The binder covered a largely helical surface of CsoR, the repressor of the copZA operon, from an Actinomycetes bacterium. This surface held a stretch of nonpolar and aromatic side chains next to a region crowded with acidic and basic ones. A 78-residue minibinder lay against it, mainly through its third and fourth helices. All structures were computed rather than measured, as was every verdict on whether a mutation strengthened, weakened or preserved binding.

Target sequence: MNIPETDRDDIIRRLRRVEGQIRGVQQMIEDERECNDILTQFAAANRALSRAGFKFLSATMDQCRLHPDEADESGYTYETLEKMFLRLG

Starting binder: SEVKRLVRQIIEALRNKDKERAEELLEKLKEAAETKKEPYLFIQIFLFAEYWFKNGANNPEYQEDFEDFIKRMQEYLQ

Each trial mutated the binder and was compared with the reference, the best design up to that point, beginning with the starting sequence.

Trial 1 was L47→Y + Y51→I, both in the third helix. The binder's L47 had rested against the target's M61, L81, E82 and F85, and its Y51 against the target's F54 and F85. The result was a large predicted loss, and the pair was discarded. No reliable complex emerged, so there were no new contacts to inspect. A hydroxyl among mostly nonpolar neighbors could have been costly, as could the missing ring at 51.

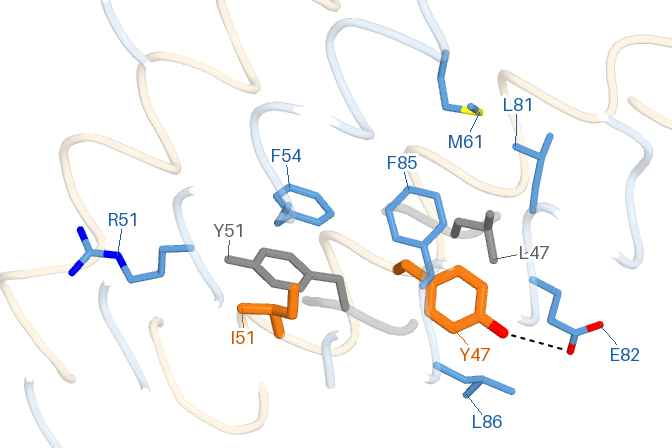
L47→Y + Y51→I near target residues F54, M61, L81, E82 and F85, with old side chains in gray, new ones in orange and the target's in blue. Here and below, any dashes link polar atoms that lie close in one sampled model; the text goes by what most predictions agree on, which may be fewer bonds.

Trial 2, L47→F + E50→L, replaced the same leucine along with a glutamate that lay on the target's F85. The pair came out ahead in the prediction and became the reference. The new F47 touched the target's M61, E82 and F85 and reached Y78 in place of L81, while L50 stayed on F85. A broad ring and an uncharged neighbor for F85 both plausibly suited this oily patch, though their contributions could not be separated.

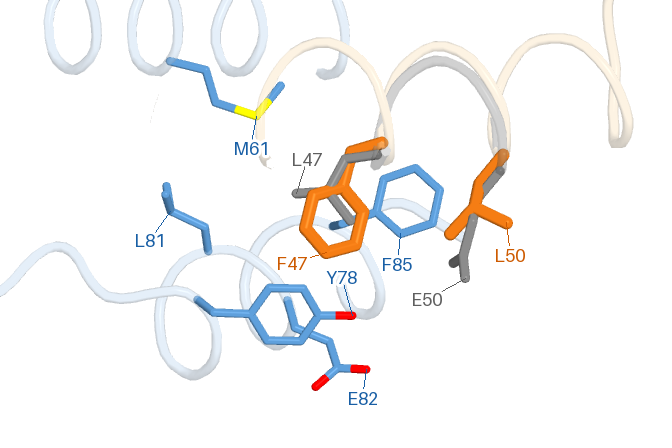
L47→F + E50→L with the target's M61, Y78, L81, E82 and F85.

Trial 3 moved to the fourth helix with D65→S + R72→E. The binder's D65 had formed a salt bridge with the target's R51. Its R72 had bridged to the target's D7 and D62, lain against A59 and sat near the like-charged K55. This variant underperformed badly in silico and was dropped. Its placement on the target was too uncertain to interpret, but it had probably suffered from removing one charge partner and setting an acid beside two aspartates.

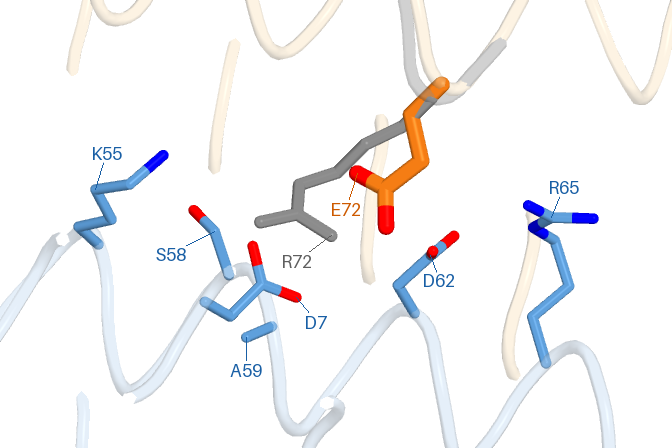
R72→E, laid onto the earlier design's pose, near the target's D7, K55, A59 and D62.

In trial 4, Q44→E + R72→K changed that arginine again, together with a glutamine that lay on the target's M61 and hydrogen-bonded to its D62 and R65. The combination was computed to be unfavorable and was not kept. E44 gained a salt bridge to the target's R65 but brought a negative charge close to D62. K72 retained both salt bridges while losing the contact with the target's A59 and a backbone hydrogen bond to R65. Repulsion at one site or poorer fit at the other may have outweighed the new bridge.

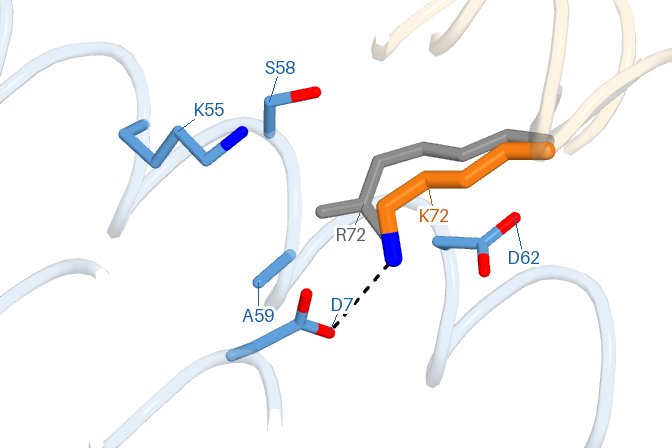
R72→K with the target's D7, K55, S58, A59 and D62.

Trial 5, S1→D, altered the binder's first residue, which had no lasting contact with the target. The prediction was essentially unchanged, and the serine stayed. The aspartate found no partner either, as might be expected away from the interface.

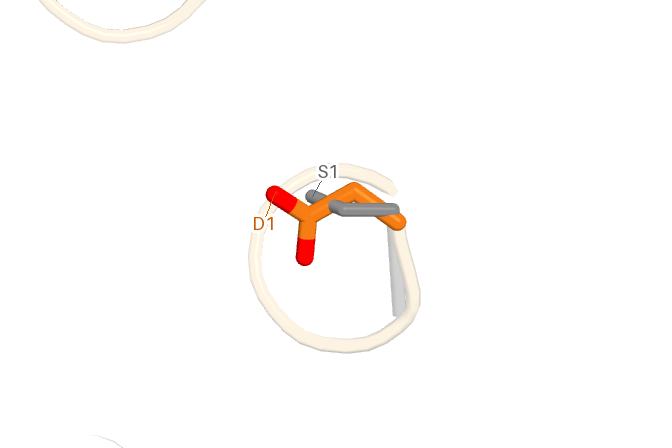
S1→D, with no target residue near enough to be drawn.

Trial 6 combined Y40→T + L50→V. The binder's Y40 had nestled among the target's C64, R65, P68, A71, Y76 and L81, hydrogen-bonding to D72 and the backbone of Y76, while L50 touched the target's F85. The variant fell far behind in the prediction and was set aside. V50 still met F85, but T40 reached only C64 and R65 and made none of those hydrogen bonds. The tyrosine was the likelier source of the loss, since threonine was too short to fill its site.

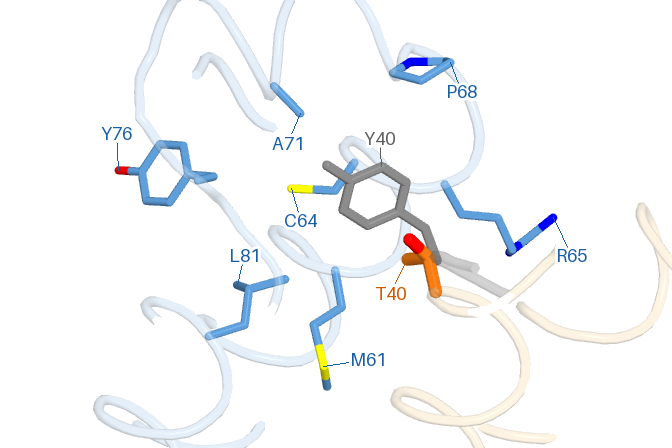
Y40→T with the target's C64, R65, P68, A71, Y76 and L81.

In trial 7, I43→A shortened a side chain that had pressed on the target's Y78 and L81. This brought a predicted gain, and the alanine joined the reference. A43 touched only Y78, but the binder's F42 now met Y78 too, and its F47 reached the target's L81. Meanwhile the binder's F46 eased away from Y78 and its Y51 from the target's F85. Removing a bulky branch may have let the neighboring rings settle more comfortably.

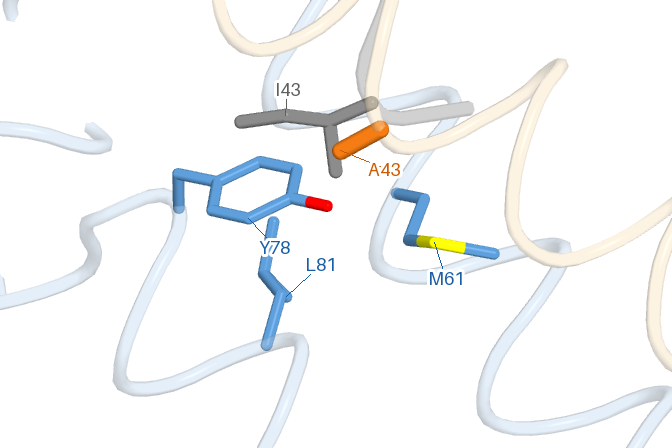
I43→A beside the target's M61, Y78 and L81.

Trial 8 was F47→L + L50→A. The binder's F47 now spanned the target's M61, Y78, L81, E82 and F85, with L50 alongside on F85. The pair underperformed in silico, leaving the reference as it was. L47 kept all those partners except Y78, and A50 still touched F85. Although the binder's F46 and Y51 regained contacts, two smaller side chains probably covered the patch less fully.

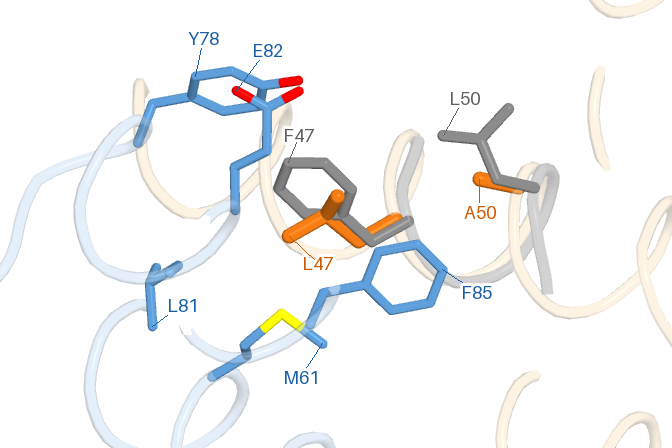
F47→L + L50→A with the target's M61, Y78, L81, E82 and F85.

Trial 9, Q44→K, replaced the glutamine that lay on the target's M61 and hydrogen-bonded to both D62 and R65. It was computed to be strongly unfavorable and was rejected. K44 formed a salt bridge with D62 but no bond to R65, and the binder's Y40 lost its packing on the target's P68 and Y76 and a hydrogen bond to D72. A neutral amide can serve an acid and a base at once, whereas either charge, here or in trial 4, seemed to suit only one of them.

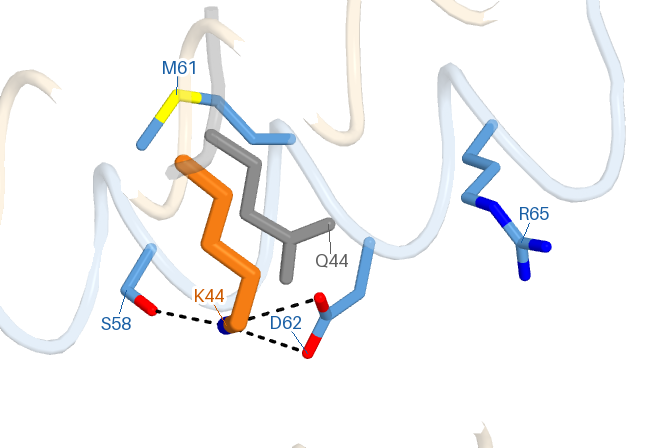
Q44→K among the target's S58, M61, D62 and R65.

Trial 10 paired L41→I + E64→K. The binder's L41 had leaned on the target's R65, and its E64 had made salt bridges with the target's R14 and R51. A large predicted loss followed, so neither mutation was retained. I41 preserved the contact with R65, while K64 no longer engaged the target in any steady way. Reversing a charge that faced two arginines was the more plausible cause.

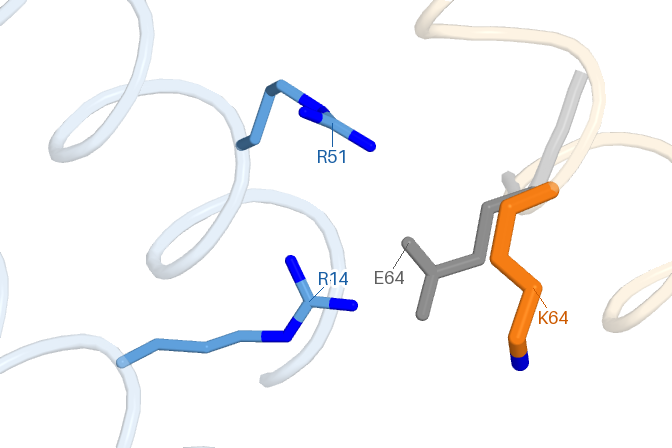
E64→K near the target's R14 and R51.

In trial 11, F47→M + F48→M exchanged two rings, the first spread between the target's M61, Y78 and F85 and the second resting on its F54. The design came out far behind in the prediction and was abandoned. M47 lost the target's Y78 and L81, and M48 had no stable partner. Methionine is nonpolar too, which suggested that the size and flat shape of at least one ring mattered.

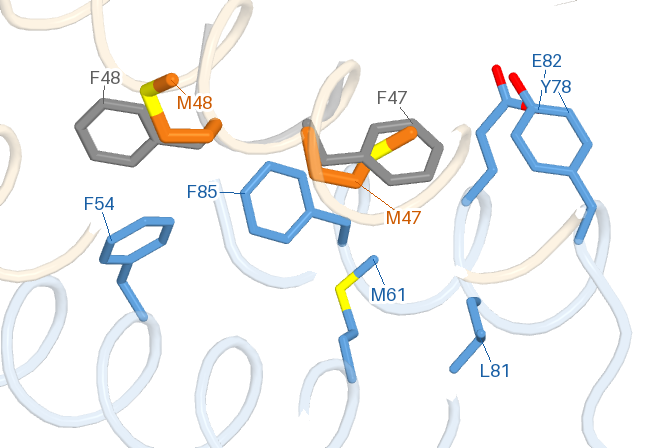
F47→M + F48→M with the target's F54, M61, Y78, L81, E82 and F85.

Trial 12, Q44→E + F47→L, revisited the glutamine between the target's D62 and R65 and the ring that reached its Y78. The outcome was a predicted loss, and the reference stood. As before, E44 bridged to R65 while crowding D62 with like charge, and L47 fell short of Y78. Each mutation had now appeared in two losing pairs, which cast suspicion on both without isolating either.

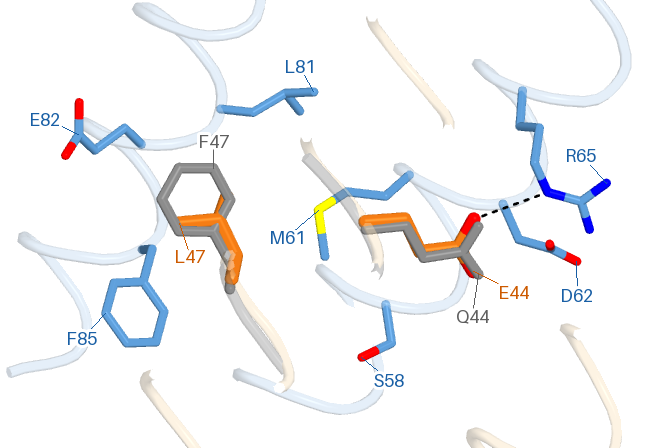
Q44→E + F47→L with the target's M61, D62, R65, L81, E82 and F85.

Trial 13 applied F47→R + F48→M to the rings covering the target's M61, L81 and F85 and its F54, respectively. It underperformed severely in silico and went no further. The modelled arrangement was too doubtful to yield contacts. Arginine might in principle have paired with the target's E82, but burying its charge in a mostly nonpolar site, while giving up the second ring, probably cost more.

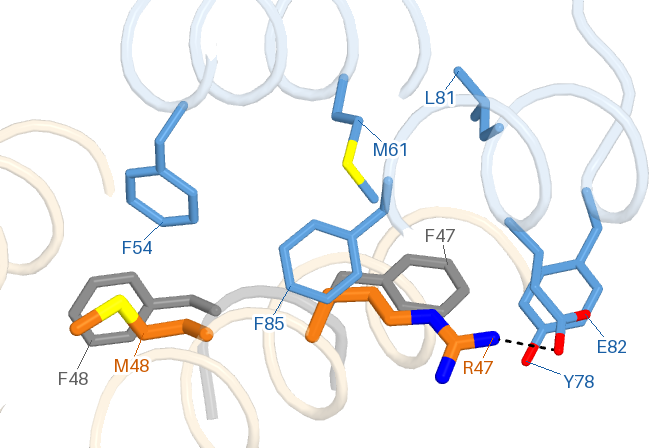
F47→R + F48→M near the target's F54, M61, Y78, L81, E82 and F85.

Trial 14, E61→D, shortened a binder acid that had formed salt bridges with the target's R47 and R51. The variant came out about level in the prediction, and the glutamate was retained. D61 kept only a backbone hydrogen bond to R51, and the binder's E64 also lost its bridge to that arginine. The contacts did not explain the tie, though such salt bridges may individually be worth little when exposed to water.

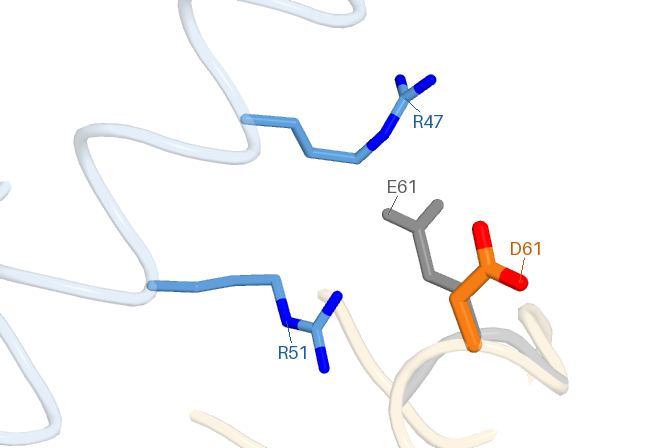
E61→D beside the target's R47 and R51.

Trial 15 was F46→K, at a position that by then only grazed the target's Y78. The mutation was computed to be favorable and entered the reference. K46 also merely brushed Y78, so the contacts offered no explanation. Possibly a lysine was better suited than a poorly buried ring to the edge of the interface.

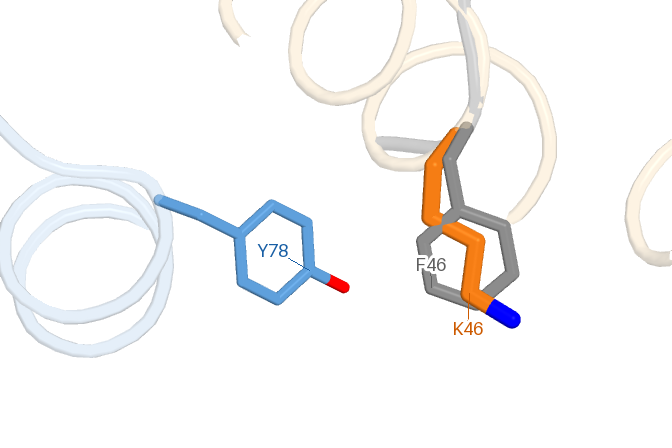
F46→K next to the target's Y78.

Trial 16 introduced R72→Y + E75→D. The binder's R72 had bridged to the target's D7 and D62 while sitting near K55, and its E75 had no regular partner. The pair outperformed the reference in silico and replaced it. Y72 hydrogen-bonded to the target's D7, lay across S58, A59 and D62, and kept the backbone bond to R65, which D75 only skimmed. The binder's D68 gained a salt bridge to the target's R14, though it also neared the like-charged D10. Tyrosine may have offered good packing and a hydrogen bond without repelling K55, but it was never tested alone.

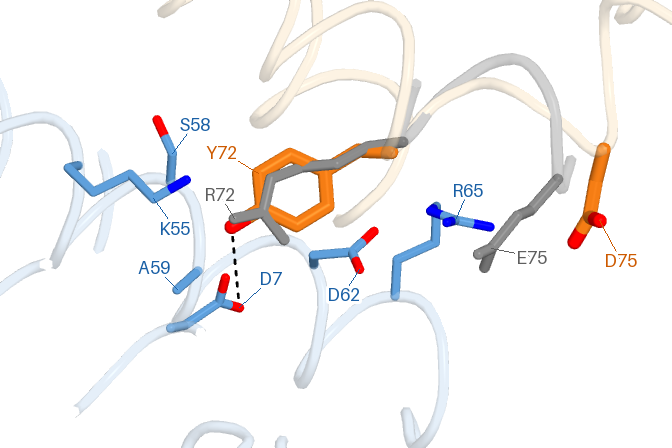
R72→Y + E75→D with the target's D7, K55, S58, A59, D62 and R65.

Trial 17, F47→E, changed only the ring that contacted the target's M61, Y78, L81, E82 and F85. The predicted loss was large, and the phenylalanine remained. E47 packed only on F85 and sat near the like-charged E82, while the binder's L50 slipped off F85. A new salt bridge from the binder's K46 to E82 did not compensate, presumably because so much nonpolar contact had gone.

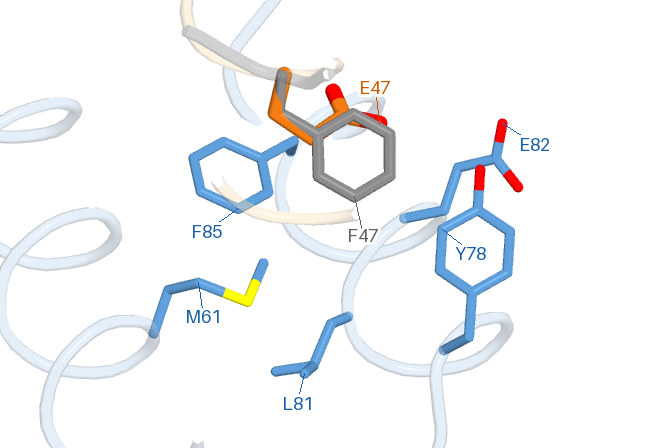
F47→E among the target's M61, Y78, L81, E82 and F85.

The best design overall was the one from trial 16, carrying I43→A + F46→K + L47→F + E50→L + R72→Y + E75→D. It came out far ahead of the starting binder in the prediction, with a confidently modelled interface.

Final binder: SEVKRLVRQIIEALRNKDKERAEELLEKLKEAAETKKEPYLFAQIKFFALYWFKNGANNPEYQEDFEDFIKYMQDYLQ

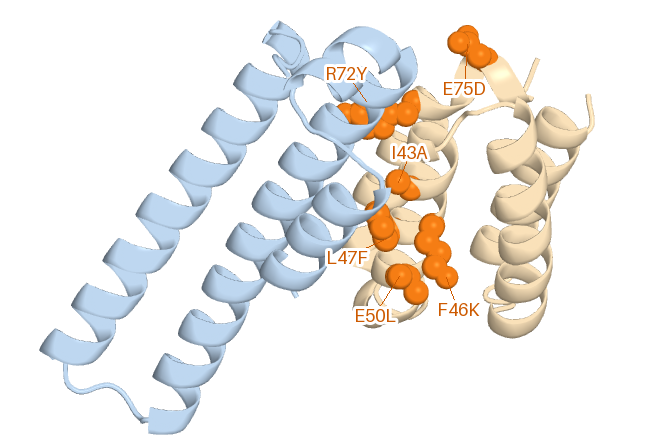
The whole final complex, with the target in pale blue, the binder in pale orange and side chains that differ from the start as orange spheres.

The predictions favored a binder whose third helix brought rings to the target's nonpolar patch. Phenylalanine at binder position 47 covered the target's M61, Y78, L81 and F85, supported by leucine at 50 and by aromatic residues at 48 and 51 on the target's F54. Tyrosine at 40 filled the site around the target's P68 and Y76. A small residue was preferred at binder position 43, lysine over phenylalanine at 46, and neutral glutamine at 44, between the target's D62 and R65.

On the fourth helix, the predictions favored keeping acids at binder positions 64, 65 and 68 opposite the target's R14, R51 and K55, while either acid served at 61. Tyrosine at 72 featured in the best design, lying on the target's S58 and A59. The changes to avoid, several seen only in pairs, were a charge at binder position 44 or 47, smaller replacements for the interface rings, a base at 64 and an acid at 72.